# An antibody Fv against an ArnR1-like winged helix-turn-helix domain

The starting design is an antibody Fv that sits across the helices and a neighbouring loop of its target, an ArnR1-like winged helix-turn-helix domain-containing protein from Desulfobacterales. Every structure and change in binding described here is computed, not measured.

Target: MSRDIKDIKKDILDQFRAIEGEENDVIPENWLIEEYLPFLNSFEKRDFEKAIKQLAAKGFLKYEMKGSVPKLKLTEKGANLIH

Starting design: VH: EVQLVESGGGLVQPGGSLRLSCAASGFNLEYAAMNWVRQAPGKGLEWVGEIMVSLFYYTTHYAESVKGRFTISRDDSKNSLYLQMNSLKTEDTAVYYCARLGPNKSDTPNSVLHKHPWGQGTTVTVSS VL: DIVMTQTPLSLSVTPGQPASISCKSSQSLLWSDGTNLLNWVLQKPGQSPQRLIYEASNRSSGVPDRFSGSGSGTDFTLKISRVEAEDVGVYYCMQEYYGYTFGQGTKLEIK

Computed backbone of the complex, before any changes:
Amino acid sequence: MSRDIKDIKKDILDQFRAIEGEENDVIPENWLIEEYLPFLNSFEKRDFEKAIKQLAAKGFLKYEMKGSVPKLKLTEKGANLIH
Amino acid sequence: EVQLVESGGGLVQPGGSLRLSCAASGFNLEYAAMNWVRQAPGKGLEWVGEIMVSLFYYTTHYAESVKGRFTISRDDSKNSLYLQMNSLKTEDTAVYYCARLGPNKSDTPNSVLHKHPWGQGTTVTVSS
Amino acid sequence: DIVMTQTPLSLSVTPGQPASISCKSSQSLLWSDGTNLLNWVLQKPGQSPQRLIYEASNRSSGVPDRFSGSGSGTDFTLKISRVEAEDVGVYYCMQEYYGYTFGQGTKLEIK
Repeated sequence: MSRDIKDIKKDILDQFRAIEGEENDVIPENWLIEEYLPFLNSFEKRDFEKAIKQLAAKGFLKYEMKGSVPKLKLTEKGANLIH
Repeated sequence: EVQLVESGGGLVQPGGSLRLSCAASGFNLEYAAMNWVRQAPGKGLEWVGEIMVSLFYYTTHYAESVKGRFTISRDDSKNSLYLQMNSLKTEDTAVYYCARLGPNKSDTPNSVLHKHPWGQGTTVTVSS
Repeated sequence: DIVMTQTPLSLSVTPGQPASISCKSSQSLLWSDGTNLLNWVLQKPGQSPQRLIYEASNRSSGVPDRFSGSGSGTDFTLKISRVEAEDVGVYYCMQEYYGYTFGQGTKLEIK
């Protein structure tokens, strides 16, 4: 069975829980790029992008630059949500 | 094995156009911000531009020397990166590399994300 | 644009001896999180470039521990504790604070 968008949001938040995520912590990029996204089908990948955008729209995540490199970070509101 | 292979270089007259390709293997290009870097004969490295991933809206940035003339694109389904070069000048003569330049968060050793591959380069010569 | 200045531009070293390369940036590369957005890249003869050091002092995977990076803000140093024949090439510092800019390169040769 494929994951739906609620499952994907939970997977993302659970990874932040696993690293004891705090405000401004970056999503674990190694997990994301090597352990999570490669095992999603094309529909789930679209739902992943939607899930990230929805979490950001609700203020749990934010897009930021670190120099010339894009980062996806946990907000204070997101940190409060995962505890 | 992580690998980048450029192609599409050649001889072109000033004012002409070329399209370079970069094929990635051994990792998913779709999750990497990618860059073009060039090296004129006997000279150092010069950054040309970058393209972000889908999650960051494929945003592009360019060195001032190429802005308006060059366009970076990607096709994640083909694991490929492209450089469209228009209005070429003799000073654009160089070996062109595709590369992953930016660091990732680095708390897992041996991750392919620690690898910052550069291709072998493809030569563009702009002369009359 | 952030200008990167390397010294020396050329270096000739007896095998087994240390080498040191300086890189200075026209503005601070220290990010608000305490990291320096400065990399070192090596281009060996006839090869494409490869990254050696990121965030000023962290070795990339597979880079021998005889390579070390140090410095902060505007002044950075790459050191090779014992130069070996395989270390020949051109070394570049590269900033990633705003865009990317390379230093002019330092050519390392063996005496």

The prefixes H: and L: mark the antibody's heavy and light chains, each numbered sequentially. Unprefixed residues belong to the target.

The heavy chain covers the helices. H:Glu30 and H:Tyr31 meet Lys45, H:Ser54 hydrogen-bonds to Glu49, and CDR-H3 lies along Asn30, Ile33 and Glu34. Both chains hold the target loop running from Met65 to Pro70, with CDR-H2 against its ends and the light chain around Lys66, Gly67 and Ser68. Each candidate is compared with the parent sequence, meaning the best design so far.

## CDR-H2 and the light chain at the target loop

If H:M52Y is made, binding is likely to be poorer. H:Met52 in CDR-H2 rests against Met65 and Pro70, whereas the tyrosine candidate cannot be placed reliably. In the present pose, a flexible side chain may fit there more easily than a rigid ring.

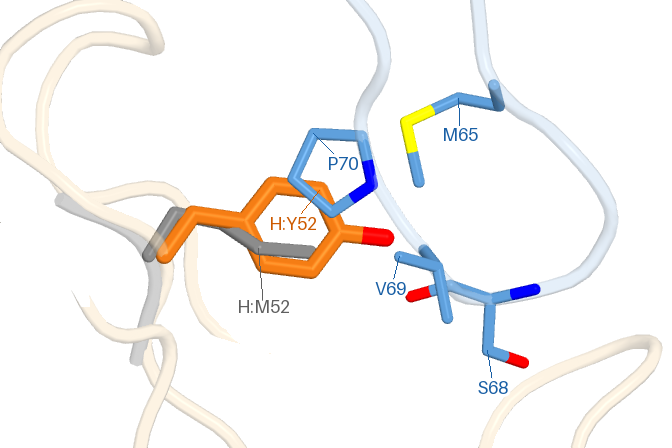
H:M52Y overlaid on the parent's pose, with the old side chain gray, the new one orange, and target Met65, Ser68, Val69 and Pro70 blue. Only one of the repeated predictions is pictured each time, with dashes for its possible hydrogen bonds; a bond that most other predictions lack is treated as absent in the text.

The sequence containing L:W31D is predicted to bind more loosely. L:Trp31 in CDR-L1 lies against Lys66 and Gly67. The candidate has no dependable structure, but a small aspartate probably cannot replace that broad surface, even with a charge complementary to lysine.

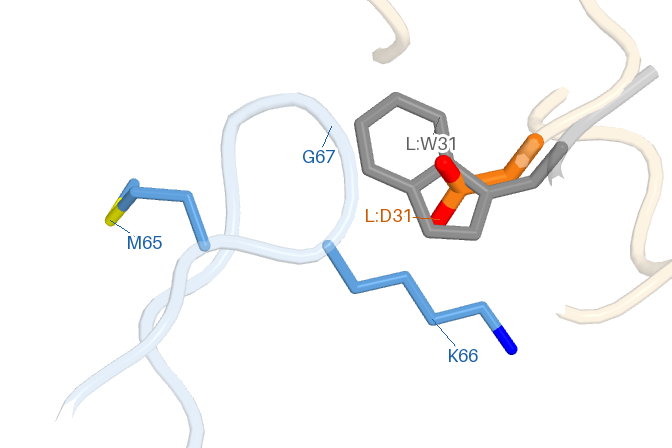
L:W31D on the parent's pose, beside Met65, Lys66 and Gly67.

H:M52R, when placed in the parent sequence, shifts predicted binding sharply for the worse. Where the arginine would sit is uncertain. Its charge plausibly suits the nonpolar Met65 and Pro70 much less than methionine does.

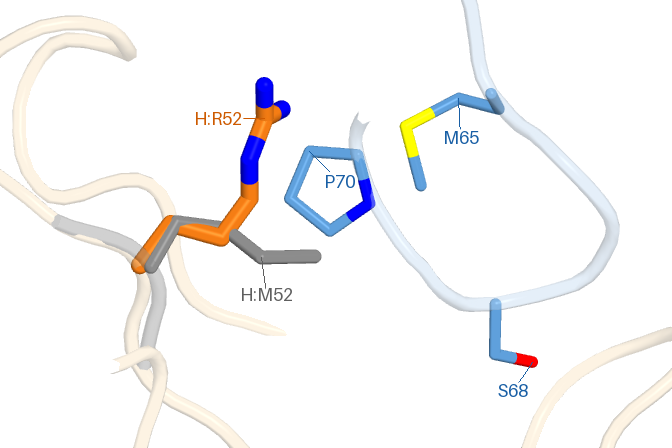
H:M52R overlaid near Met65, Ser68 and Pro70.

The L:Y100E candidate is expected to engage the target less strongly than the parent sequence does. L:Tyr100 in CDR-L3 leans on Ser68. Glutamate may lose that packing while adding a charge that prefers water, though no trustworthy pose confirms this.

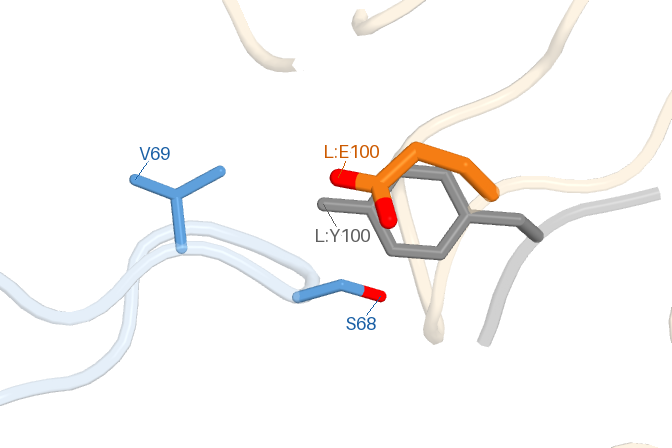
L:Y100E on the parent's pose, with Ser68 and Val69.

For L:L37D, computed binding is much lower. L:Leu37 in CDR-L1 presses against Lys66, and the aspartate's contacts are unresolved. Lysine has a long hydrocarbon stem beneath its charged tip, and both aspartate candidates suggest that this stem needs nonpolar cover.

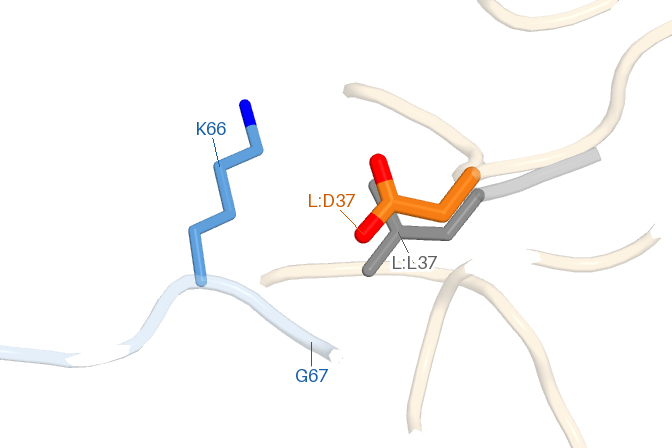
L:L37D overlaid next to Lys66 and Gly67.

## The helical face at Ile33 and Glu34

The H:S111I candidate's predicted affinity decreases. H:Ser111 in CDR-H3 hydrogen-bonds to Glu34. No clear pose emerges for isoleucine, whose side chain has no way to form that bond.

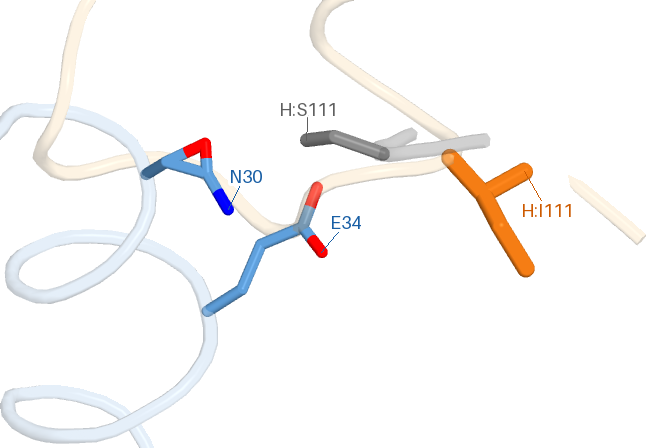
H:S111I on the parent's pose, near Asn30 and Glu34.

If H:S111K is made, binding is likely to be weaker. Lysine could in principle pair with Glu34, yet the complex is not modelled with confidence. Serine's short reach and hydroxyl may matter more here than opposite charge.

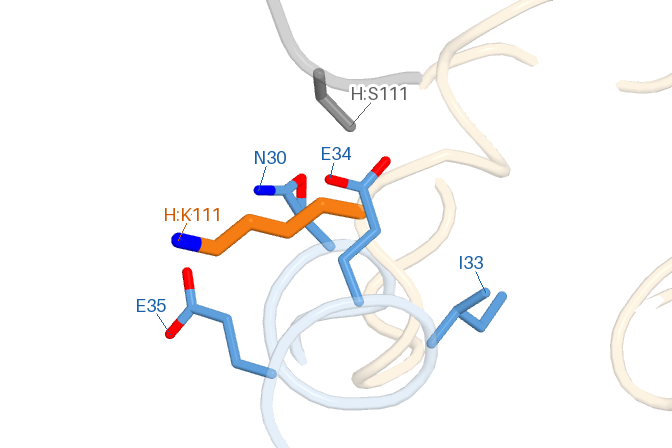
H:S111K overlaid beside Asn30, Ile33, Glu34 and Glu35.

The sequence containing H:A32F is predicted to bind more tightly. H:Ala32 in CDR-H1 has no consistent contact, whereas phenylalanine reaches Ile33. The added hydrophobic packing appears to outweigh the loss of a hydrogen bond between the H:Val112 backbone and Glu34. This candidate becomes the parent sequence.

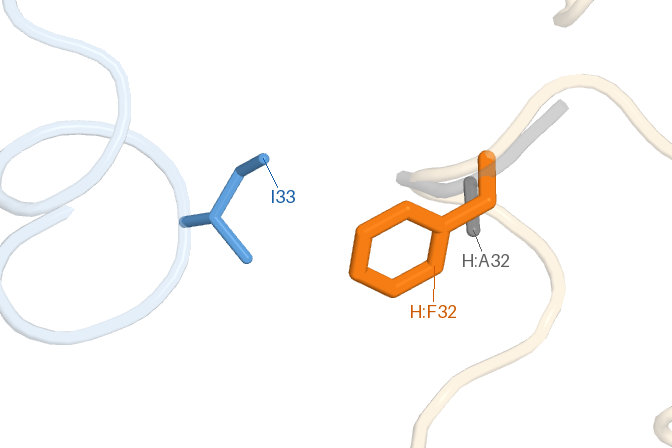
H:A32F with the target's Ile33.

## CDR-H3 and CDR-H2 around Val69 and Pro70

Placing H:G102E in the parent sequence shifts modelled binding very unfavorably. H:Gly102 in CDR-H3 only grazes Val69, and the glutamate candidate has no reliable placement. There may be little room for a charged side chain, or the loop may need glycine's backbone freedom.

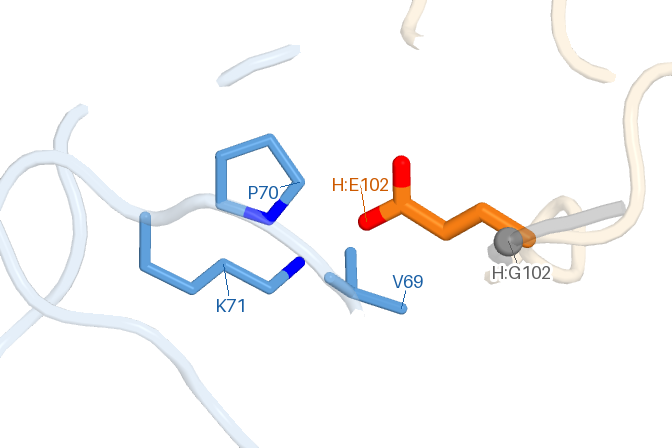
H:G102E on the parent's pose, with Val69, Pro70 and Lys71.

The H:M52F candidate is expected to engage the target far less strongly than the parent sequence does. Its geometry is uncertain, but phenylalanine lacks tyrosine's hydroxyl, so shape seems the likelier difficulty while this position faces both Met65 and Pro70.

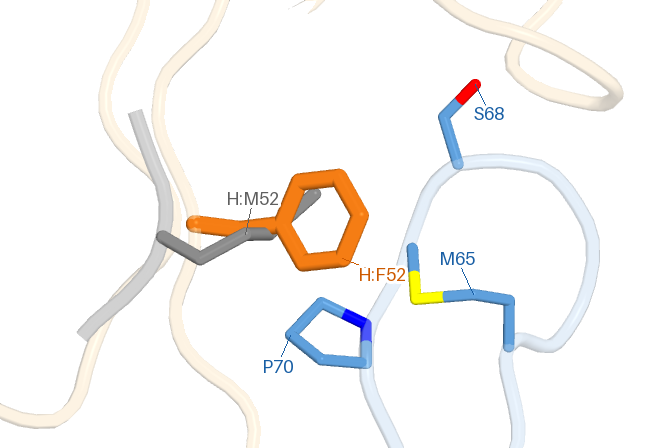
H:M52F overlaid near Met65, Ser68 and Pro70.

For H:F56W, predicted binding is much lower. H:Phe56 in CDR-H2 nestles against Pro70 and the strand residues Tyr63 and Lys71. Tryptophan gives no credible pose, perhaps because its larger ring system overfills that space.

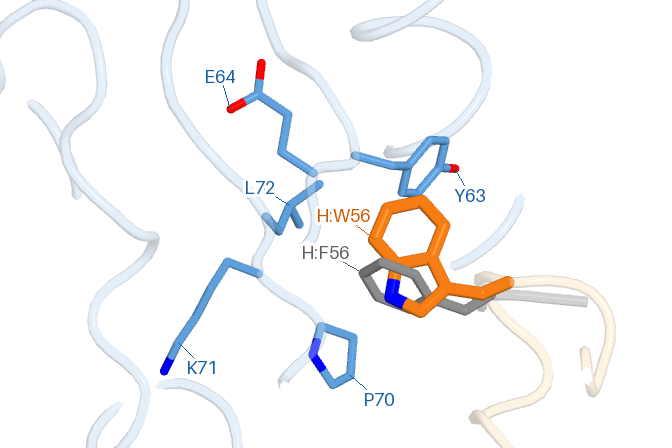
H:F56W on the parent's pose, among Tyr63, Glu64, Pro70, Lys71 and Leu72.

The H:P103T candidate's computed affinity increases greatly. The CDR-H3 residue's own contacts explain little: proline now only brushes Val69 and Lys71, and threonine just as lightly meets Gly67 and Ser68. However, the antibody shifts on the target. H:Phe32 gains packing against Ser68 and Val69, and H:Ala33 forms a backbone-to-backbone hydrogen bond with Ser68. In exchange, H:Met52 leaves Pro70, L:Trp31 leaves Gly67, and L:Asp33 loses its salt bridge to Lys66. Removing proline's backbone constraint may let the target loop settle against CDR-H1. The change is carried forward alongside H:A32F.

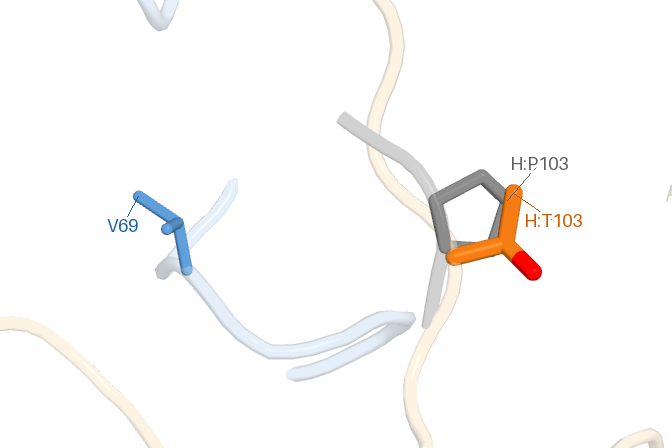
H:P103T with the target's Val69.

If H:M52Y is made in this parent sequence, binding is likely to be better. Methionine now contacts only Met65, and tyrosine keeps that partner, perhaps offering it a broader face. The shifted pose may have made room for a ring, which would explain why the same change is unfavorable in the starting design. H:Tyr52 joins the parent sequence.

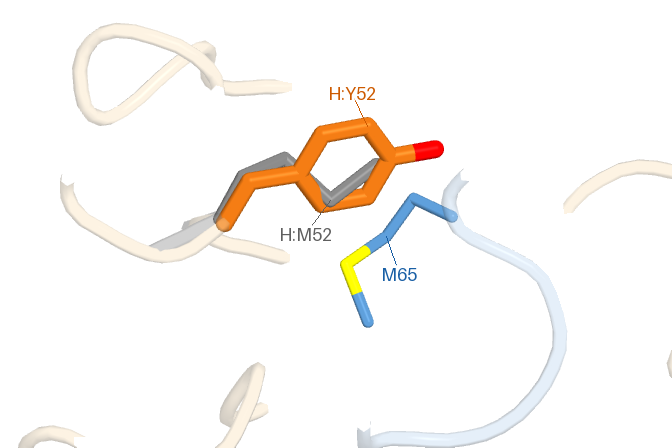
H:M52Y with the target's Met65.

The sequence containing H:N104H is predicted to bind far more loosely. H:Asn104 in CDR-H3 sits against Glu29, Ser68 and Val69. It hydrogen-bonds to the backbones of Ser68 and Val69 and to the side chains of Ser68 and Lys71. Histidine makes only a hydrogen bond to Glu29.

The pose also moves, separating H:Phe32 from the target loop, breaking the H:Ala33 bond to Ser68, and bringing H:Lys105 near the like-charged Lys66. L:Trp31 regains Gly67 and L:Asp33 its salt bridge, but these apparently cannot make up for the network around asparagine's compact amide.

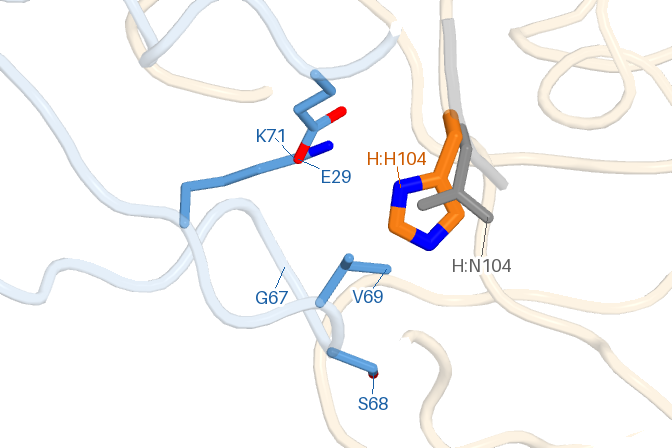
H:N104H among Glu29, Gly67, Ser68, Val69 and Lys71.

## CDR-H1 between helix and loop

H:F32M, when placed in the parent sequence, shifts predicted binding unfavorably. Phenylalanine spans Ile33 on the helix and Ser68 and Val69 on the loop, while methionine only skims them. A flat ring seems to fill this gap better than a slender chain.

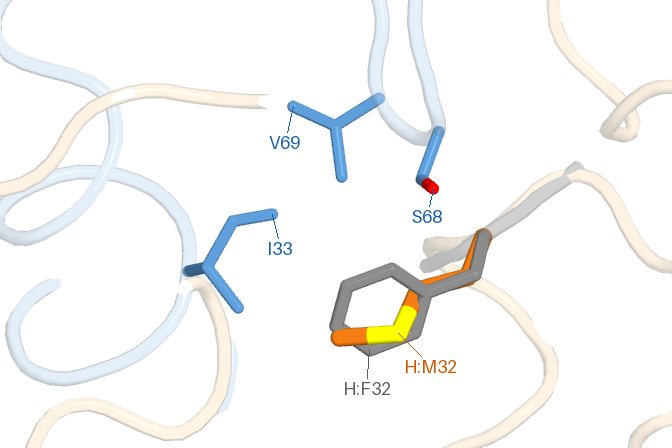
H:F32M beside Ile33, Ser68 and Val69.

The H:A33Y candidate is expected to engage the target less strongly than the parent sequence does. Alanine lies against Ser68 and shares a backbone hydrogen bond with it. Tyrosine instead contacts Val69 and Pro70 and bonds to the Pro70 backbone.

As the pose shifts, H:Tyr52 trades Met65 for Pro70 and H:Tyr57 gains packing against Lys53, but H:Phe32 loses the loop and H:Lys105 approaches Lys66. A small side chain probably allows the close backbone approach that the parent's arrangement depends on.

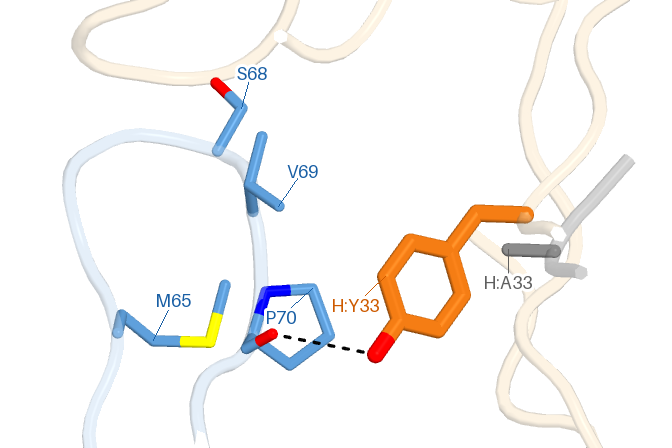
H:A33Y with Met65, Ser68, Val69 and Pro70.

For H:Y31I, computed binding is lower. Tyrosine covers Ile33 and Leu37 and hydrogen-bonds to Lys45, whereas isoleucine retains only Ile33. H:Leu55 gains a backbone hydrogen bond to Glu49 and contact with Lys53, apparently too little to replace tyrosine's reach and hydroxyl.

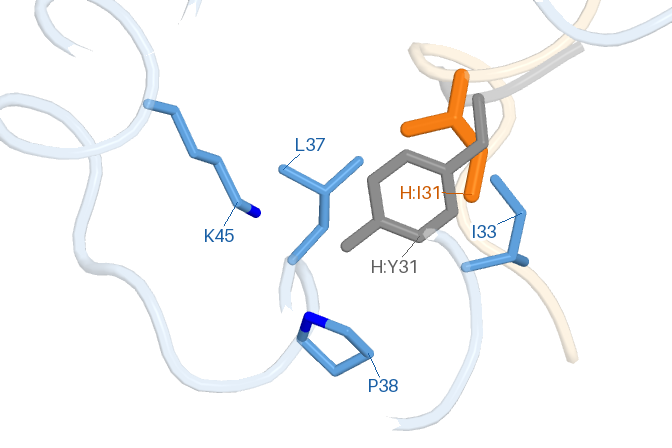
H:Y31I near Ile33, Leu37, Pro38 and Lys45.

## The whole interface

The best design of the series combines H:A32F, H:P103T and H:M52Y. Its interface is modelled with confidence, and its predicted binding is far better than that of the starting design.

Final design: VH: EVQLVESGGGLVQPGGSLRLSCAASGFNLEYFAMNWVRQAPGKGLEWVGEIYVSLFYYTTHYAESVKGRFTISRDDSKNSLYLQMNSLKTEDTAVYYCARLGTNKSDTPNSVLHKHPWGQGTTVTVSS VL: DIVMTQTPLSLSVTPGQPASISCKSSQSLLWSDGTNLLNWVLQKPGQSPQRLIYEASNRSSGVPDRFSGSGSGTDFTLKISRVEAEDVGVYYCMQEYYGYTFGQGTKLEIK

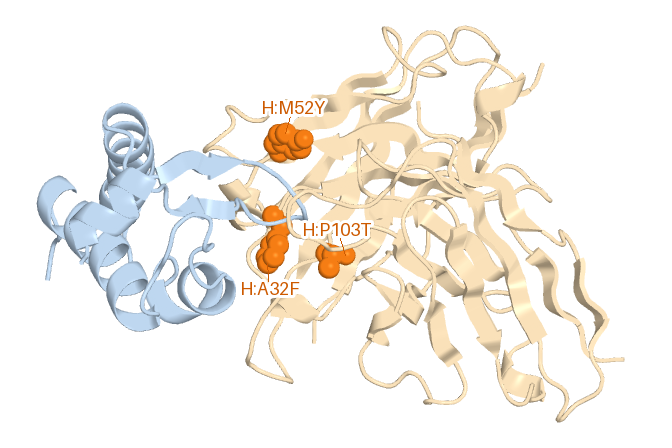
The final complex, with the target pale blue, the antibody pale orange, and side chains that differ from the start as orange spheres.

The predictions favor a binder that holds the Ile33 helix and the Met65–Pro70 loop together. Aromatic H:Tyr31 and H:Phe32 cover Ile33, while small H:Ala33 and the amide of H:Asn104 secure Ser68. H:Ser111 supplies a short hydrogen-bonding side chain for Glu34, H:Phe56 fits against Tyr63 and Pro70, and L:Trp31 and L:Leu37 give Lys66 nonpolar cover. Threonine is preferred to proline at H:103, and tyrosine at H:52 is favored in the pose that accompanies it.

The predictions argue against replacing packing residues with charged ones, even beside an opposite charge, and against adding bulk at H:Ala33, H:Phe56, H:Gly102, H:Asn104 or H:Ser111. They also disfavor changes that pull H:Phe32 away from the target loop, even when new contacts form elsewhere.